The target is an ATPase with chaperone activity, or possibly one domain of it, with the sequence: MYEENQSEIPESFMKLYVKPHQHKPSLPRAELTRRYELCEDLANMLVDTVSTQQFQLGITEDDALEKCWRGLQTQPDLVNGAESFWVVCRLAELLGWPLPESTWA

The starting binder is an antibody Fv with the following heavy and light variable domains: VH: EVQLVQSGAEVKKPGESLKISCKGSGYTFTDYIIGWVRQMPGKGLEWMGMINPGRSIIYYSEKFKVQVTISADKSISTAYLQWSSLKASDTAMYYCARNLTKASDAYGYWGQGTLVTVSS VL: DIVMTQTPLSLSVTPGQPASISCRSSQSLISLVQPIALHWYLQKPGQSPQLLIYELPKRASGVPDRFSGSGSGTDFTLKISRVEAEDVGVYYCMQTLELRPTFGQGTKVEIK

The site is largely helical. One stretch of the target presents Leu46, Thr49, Gln53, Gln56 and Leu57, and a short loop at Gly58 and Ile59 leads into a second stretch bearing the charged residues Asp63, Glu66, Lys67 and Arg70, followed by Gly71. Gln75 and Leu78 lie in a loop beyond it.

Antibody residues are labelled heavy or light and are numbered sequentially along each chain, without a standard antibody scheme. Each mutant is compared with the reference, the best design up to that point, which is initially the starting binder. None of these antibodies has been made or assayed, and all structures and binding effects are predictions.

## Mutant 1: heavy p.Tyr59Val

Heavy Tyr59, in CDR-H2, lies against target Gln56 and forms a hydrogen bond to its backbone. With p.Tyr59Val, predicted binding is reduced, and the starting binder remains the reference. The mutant cannot be placed reliably on the target, so its contacts are unknown. A plausible reading is that the short, branched valine cannot cover the surface that an aromatic ring reaches.

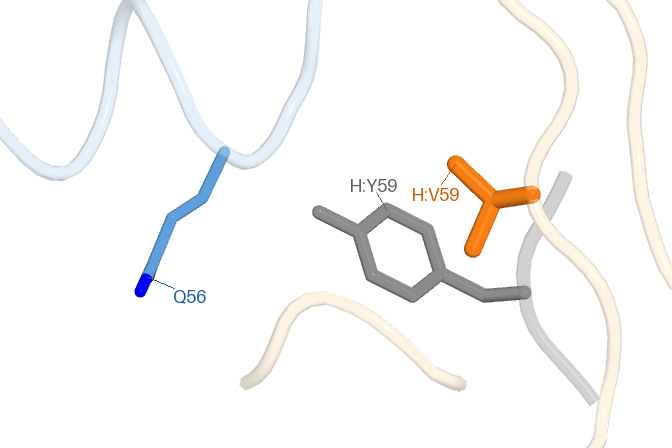
Heavy p.Tyr59Val beside target Gln56, with the old side chain in gray, the new one in orange and the target in blue. Only one of the repeated predictions is pictured each time, with dashes for its possible hydrogen bonds; the text goes by what most predictions agree on, which may be fewer bonds.

## Mutant 2: light p.Leu99Asn

In CDR-L3, p.Leu99Asn puts a polar amide in place of a leucine that rests on target Gln56 and Leu57. Predicted binding is essentially unchanged, and the mutation is not retained. Light Asn99 only grazes the same residues. Since the packing can loosen at no evident cost, it probably contributes little.

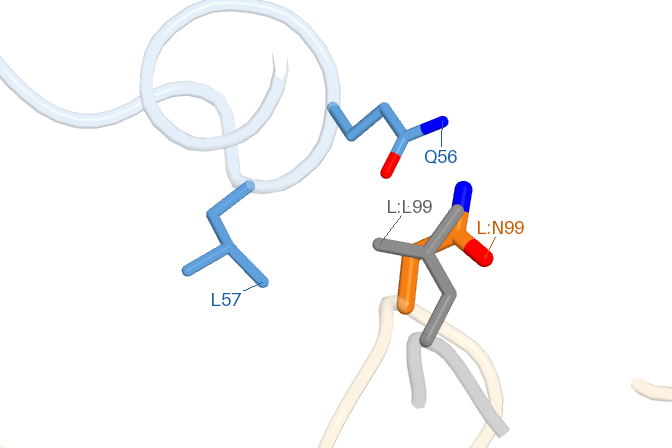
Light p.Leu99Asn with target Gln56 and Leu57.

## Mutant 3: light p.Leu32Gly

The mutation p.Leu32Gly removes a CDR-L1 side chain that contacts target Leu46 and Gln75. It is strongly disfavored by the calculation, and no dependable model of the complex emerges. Glycine offers none of leucine's nonpolar surface and also gives the backbone more freedom, so lost packing, a more mobile loop or both may be responsible.

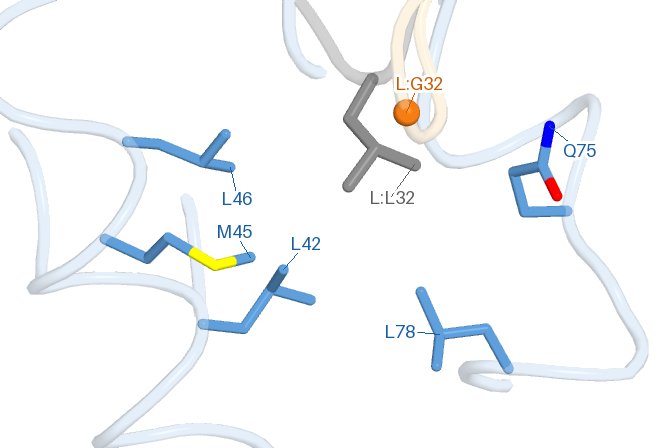
Light p.Leu32Gly, superimposed on the pose of the reference, with target Leu42, Met45, Leu46, Gln75 and Leu78.

## Mutant 4: heavy p.Asn52Leu

Heavy Asn52 of CDR-H2 hydrogen bonds to the backbone of target Leu57 and Gly58, where the helix gives way to the loop. Substituting a nonpolar residue of similar size, p.Asn52Leu, has a negative predicted effect. The mutant's binding geometry is uncertain, but a leucine side chain cannot form these bonds. Backbone groups at a helix end often lack partners within their own protein, which may be why an amide suits this position.

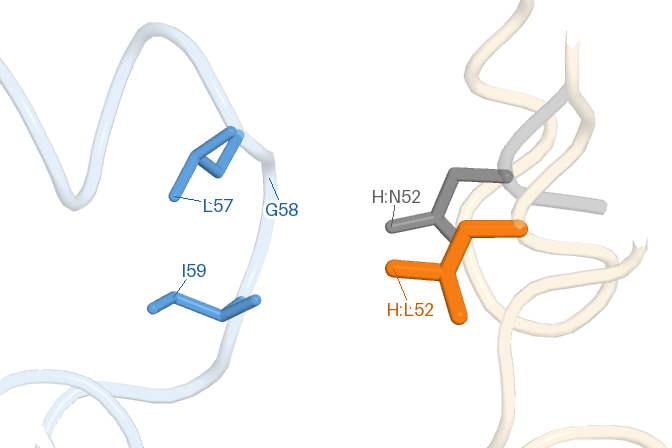
Heavy p.Asn52Leu next to target Leu57, Gly58 and Ile59.

## Mutant 5: heavy p.Ile57Val

Also in CDR-H2, p.Ile57Val trims one carbon from a side chain in only glancing contact with target Phe55, Gln56, Leu57 and Gly58. Predicted binding is reduced, so the isoleucine stays. There is no trustworthy pose for the mutant, and such faint original contacts do not explain the loss. The larger side chain might help to support the shape of its own loop.

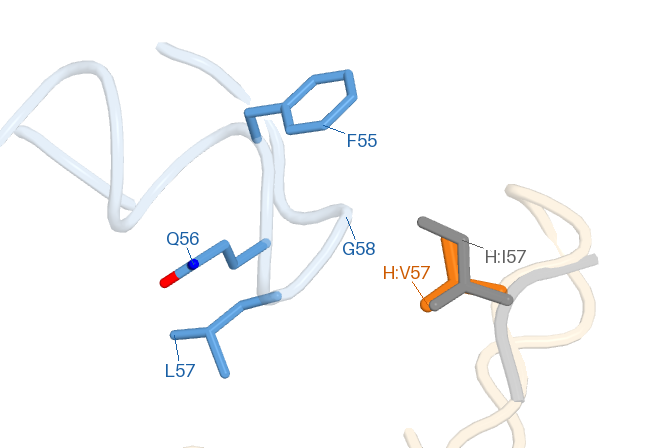
Heavy p.Ile57Val alongside target residues Phe55 to Gly58.

## Mutant 6: heavy p.Ala103Val

Heavy Ala103, in CDR-H3, sits against target Glu66 and Lys67, with a backbone hydrogen bond to the latter, and p.Ala103Val enlarges it by two methyl groups. The predicted effect is large and positive, and this mutant becomes the reference. The valine still meets target Glu66 and Lys67 and now reaches Asp63 as well. Charged side chains have nonpolar stems, and valine probably fills the space along them more completely than alanine does.

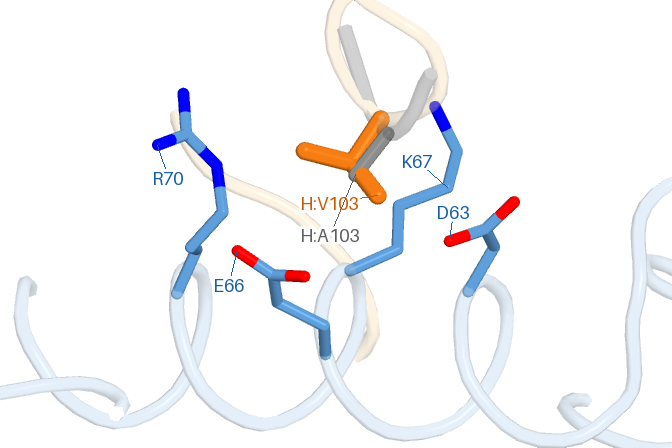
Heavy p.Ala103Val among target Asp63, Glu66, Lys67 and Arg70.

## Mutant 7: light p.Gln34Tyr

On the new reference, p.Gln34Tyr introduces an aromatic ring in CDR-L1, where the glutamine leans on target Lys67. Predicted binding is sharply reduced, and the mutation is discarded. The calculation does not settle on a credible complex. One possibility is that a rigid ring cannot fit a space that accommodates the slimmer, flexible glutamine.

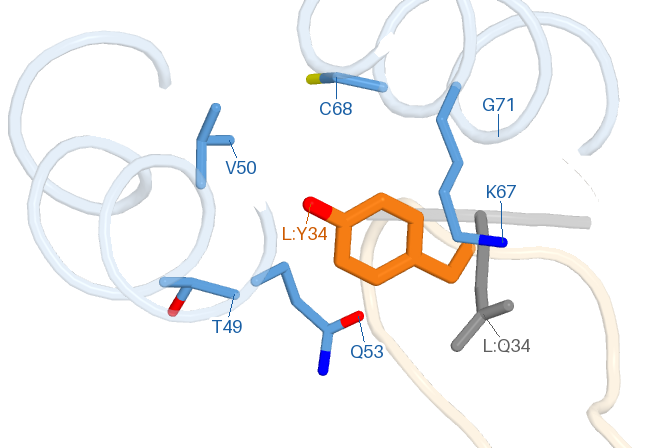
Light p.Gln34Tyr with target Thr49, Val50, Gln53, Lys67, Cys68 and Gly71.

## Mutant 8: heavy p.Lys102Arg

Heavy Lys102 of CDR-H3 touches target Asp63 without forming a salt bridge. The exchange p.Lys102Arg, which preserves the positive charge, improves predicted binding and joins heavy Val103 in the reference. The arginine keeps the packing and adds a salt bridge to target Asp63, although heavy Val103 no longer packs against target Lys67. Arginine's longer reach and planar guanidinium group, well matched to a carboxylate, probably account for the gain.

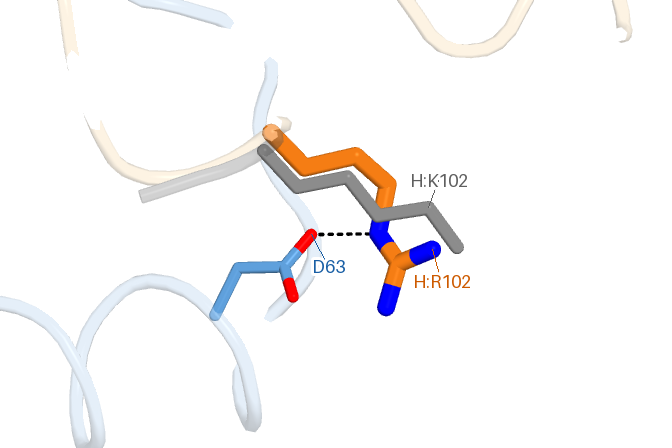
Heavy p.Lys102Arg opposite target Asp63.

## Mutant 9: heavy p.Arg102Tyr

At the same position, p.Arg102Tyr replaces the arginine paired with target Asp63 by a neutral aromatic residue. The calculation disfavors this by a wide margin, and the arginine is kept. No reliable pose is available, but tyrosine cannot form a salt bridge, which suggests that bulk is no substitute for positive charge here.

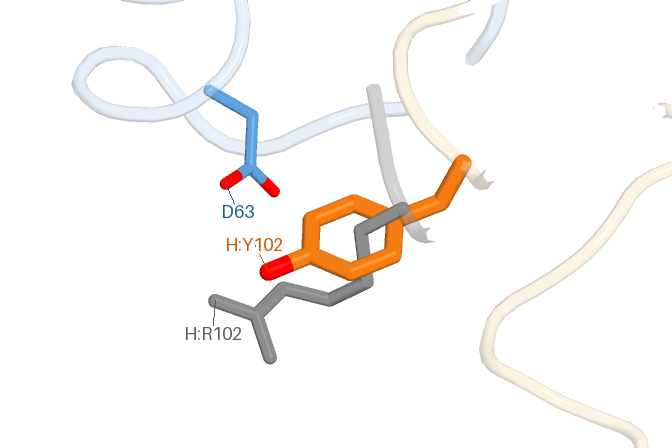
Heavy p.Arg102Tyr opposite target Asp63.

## Mutant 10: light p.Leu99Glu

With p.Leu99Glu, a negative charge takes the place of the CDR-L3 leucine that lies on target Gln56 and Leu57. The predicted effect is about neutral, and the reference stands. Light Glu99 merely brushes target Gln56. As asparagine is tolerated too, this position appears to be peripheral, perhaps leaving polar groups free to face solvent.

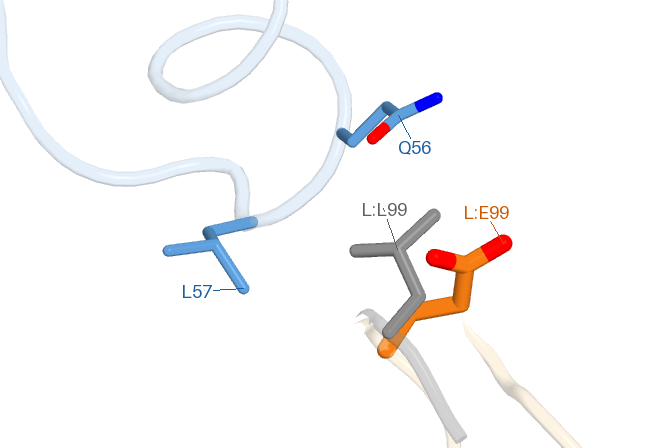
Light p.Leu99Glu near target Gln56 and Leu57.

## Mutant 11: light p.Pro35Leu

Light Pro35, in CDR-L1, fits against target Arg70 and Gly71, and p.Pro35Leu swaps its compact ring for a longer aliphatic side chain. The result is reduced predicted binding. The leucine keeps only the contact with target Gly71, and its neighbors adjust: light Leu32, Val33 and Gln34 lose their packing on target Gln75, Thr49 and Lys67, respectively. New contacts, including light Val33 with target Leu46 and heavy Ile33 with target Leu57, do not compensate. Proline probably both shapes the loop and suits the close approach that the target's glycine allows.

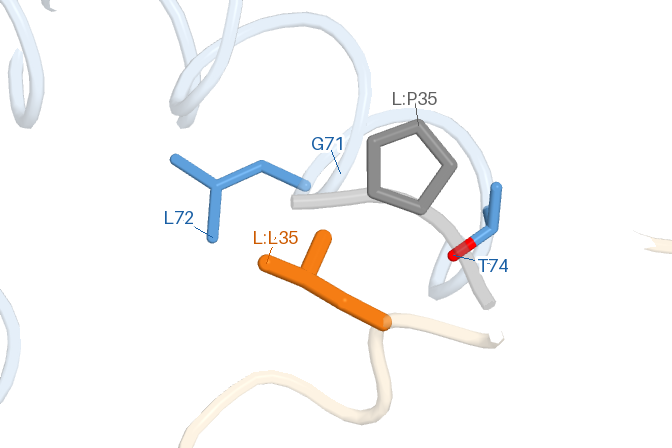
Light p.Pro35Leu with target Gly71, Leu72 and Thr74, the reference binder being superimposed on the mutant's pose.

## Mutant 12: heavy p.Arg102Asn

The mutation p.Arg102Asn puts a short, neutral amide where arginine packs against target Asp63 and forms a salt bridge with it. Its predicted effect is strongly negative. The asparagine still touches target Asp63, but the ion pair is gone, and new contacts to target Arg70 (packing by heavy Val103 and a salt bridge from light Glu55) do not offset the loss. Taken with the lysine and tyrosine results, this points to a preference for a long, positively charged side chain.

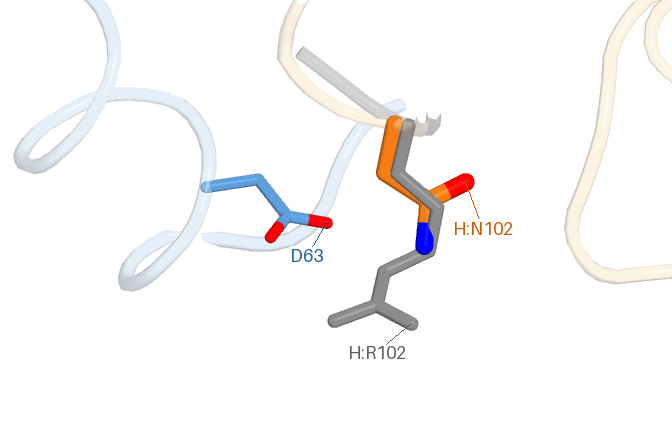
Heavy p.Arg102Asn opposite target Asp63.

## Mutant 13: light p.Pro35His

In p.Pro35His, a polar aromatic side chain replaces the proline resting on target Arg70 and Gly71. Predicted binding is greatly reduced. The histidine makes only marginal contact with target Lys67, Gly71 and Thr74, while light Leu99 loses target Leu57 and heavy Val103 regains target Lys67. As with leucine, a larger residue without proline's backbone constraint seems unable to reproduce the close fit.

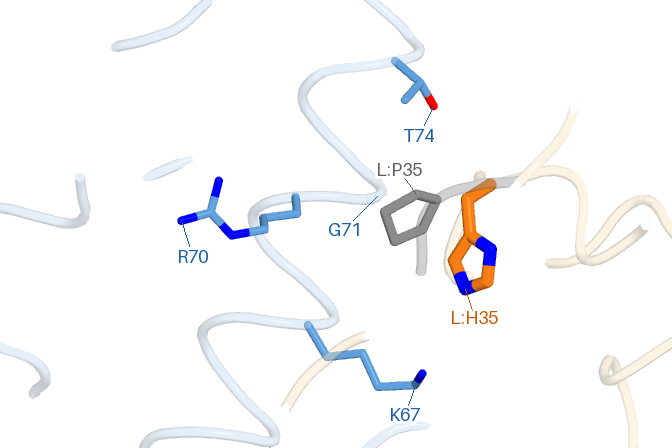
Light p.Pro35His with target Lys67, Arg70, Gly71 and Thr74.

## Mutant 14: heavy p.Ile57Leu

Heavy Ile57 skims target residues Phe55 to Gly58, and p.Ile57Leu moves its branch point without altering its size. The calculation shows no clear preference, so the isoleucine is kept. Leucine makes the same faint contacts, and heavy Val103 again meets target Lys67. Set beside the valine result, this suggests that volume matters more than exact shape at heavy position 57.

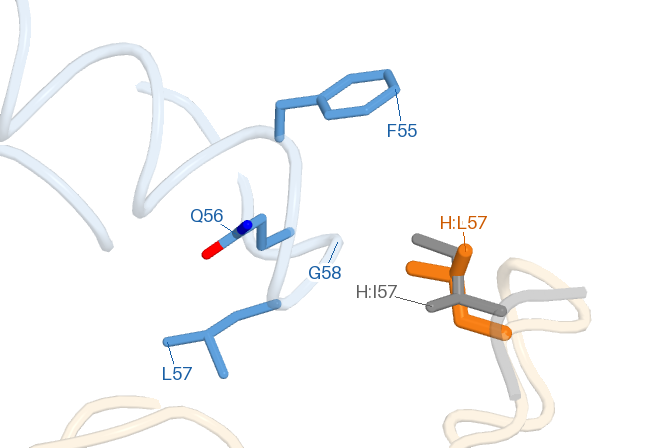
Heavy p.Ile57Leu alongside target residues Phe55 to Gly58.

## Mutant 15: heavy p.Tyr59Trp

The mutation p.Tyr59Trp enlarges the CDR-H2 aromatic residue that covers target Gln56 and hydrogen bonds to its backbone. This leaves predicted binding about the same, and it is not carried forward. Tryptophan lacks the hydrogen bond but lies across target Gln56 and Leu57, and heavy Val103 picks up target Lys67. Either the added packing balances the lost bond, or the main contribution is the aromatic surface, which valine lacks.

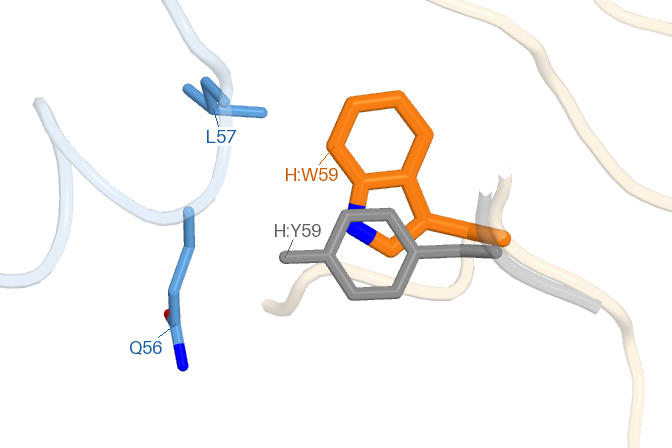
Heavy p.Tyr59Trp beside target Gln56 and Leu57.

## Mutant 16: heavy p.Asp105Trp

Heavy Asp105 of CDR-H3 forms a salt bridge with target Lys67, and p.Asp105Trp trades its charge for a large ring system. The mutant is disfavored by the calculation. The tryptophan spreads over target Gln53, Leu57, Ile59 and Lys67, heavy Val103 and light Val33 gain packing, and light Lys58 is no longer close to the like charge of target Arg70. That these apparent benefits fall short suggests that pairing the charge of target Lys67 matters more than covering extra surface.

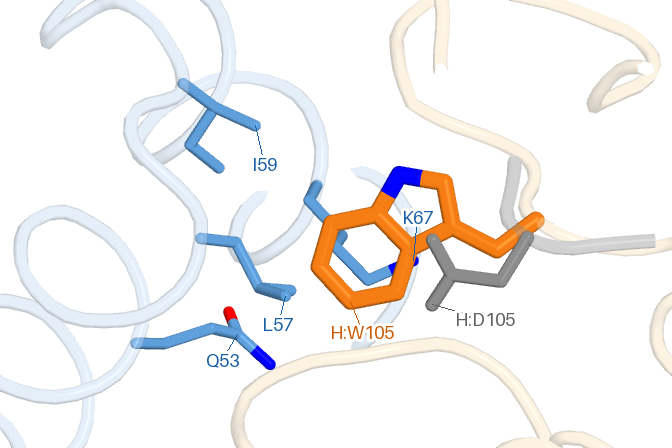
Heavy p.Asp105Trp among target Gln53, Leu57, Ile59 and Lys67.

## Mutant 17: light p.Val33Ala

In the reference, light Val33 of CDR-L1 contacts target Thr49 and Val50, and p.Val33Ala shortens it to a methyl group. Predicted binding is improved, and the mutant becomes the reference. The alanine touches only target Thr49. Heavy Val103 recovers target Lys67 and light Lys58 no longer lies near target Arg70, while light Leu32 and Leu99 lose target Leu46 and Leu57, respectively. The smaller residue may let the antibody settle with less crowding and repulsion, though these mixed changes do not establish a cause.

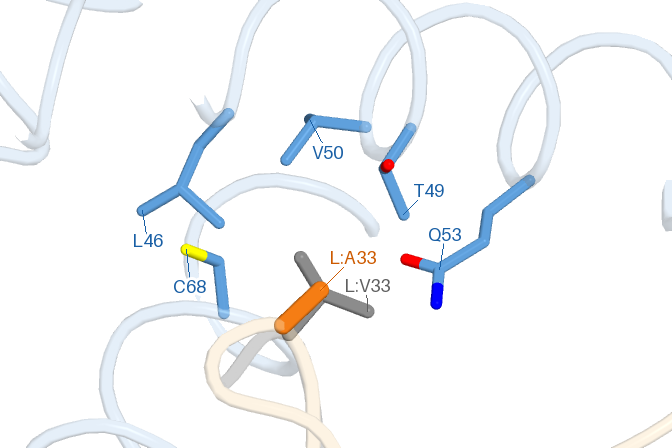
Light p.Val33Ala with target Leu46, Thr49, Val50, Gln53 and Cys68.

## The resulting design and the preferences of the site

The best design overall combines heavy p.Ala103Val, heavy p.Lys102Arg and light p.Val33Ala. Its predicted binding is greatly improved over that of the starting binder, and its interface is modelled with confidence.

Its sequence is: VH: EVQLVQSGAEVKKPGESLKISCKGSGYTFTDYIIGWVRQMPGKGLEWMGMINPGRSIIYYSEKFKVQVTISADKSISTAYLQWSSLKASDTAMYYCARNLTRVSDAYGYWGQGTLVTVSS VL: DIVMTQTPLSLSVTPGQPASISCRSSQSLISLAQPIALHWYLQKPGQSPQLLIYELPKRASGVPDRFSGSGSGTDFTLKISRVEAEDVGVYYCMQTLELRPTFGQGTKVEIK

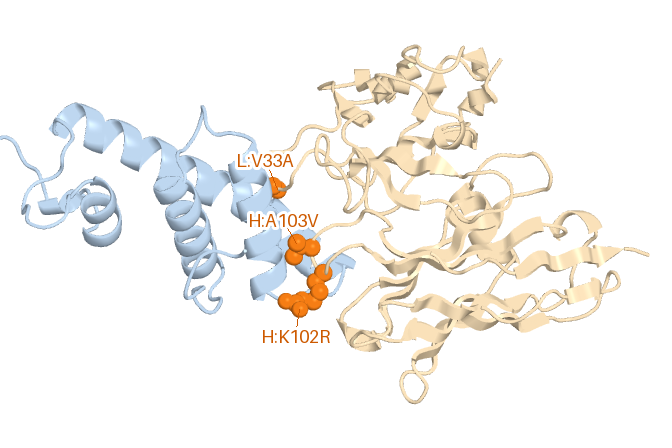
The whole final complex, with the target in pale blue, the antibody in pale orange and the side chains that differ from the start as orange spheres.

The predictions favor a CDR-H3 that complements the target's charged helix: arginine at heavy 102 for target Asp63, aspartate at heavy 105 for target Lys67, and valine rather than alanine packing at heavy 103. In CDR-H2, they favor an amide at heavy 52 for the backbone of target Leu57 and Gly58, isoleucine or leucine at heavy 57, and an aromatic ring at heavy 59 over target Gln56. Heavy Arg55 and Ile33 also contact this region in the final model, but neither is varied.

In CDR-L1, the favored pattern is leucine at light 32, which finally rests on target Gln75 and Leu78, followed by a small alanine, a flexible glutamine and a proline against target Arg70 and Gly71. Light 99 accepts polar or acidic replacements with little predicted effect. The calculations argue against neutralizing either CDR-H3 salt bridge, making heavy 52 nonpolar, shrinking heavy 57, heavy 59 or light 32, and adding bulk at light 34 or 35.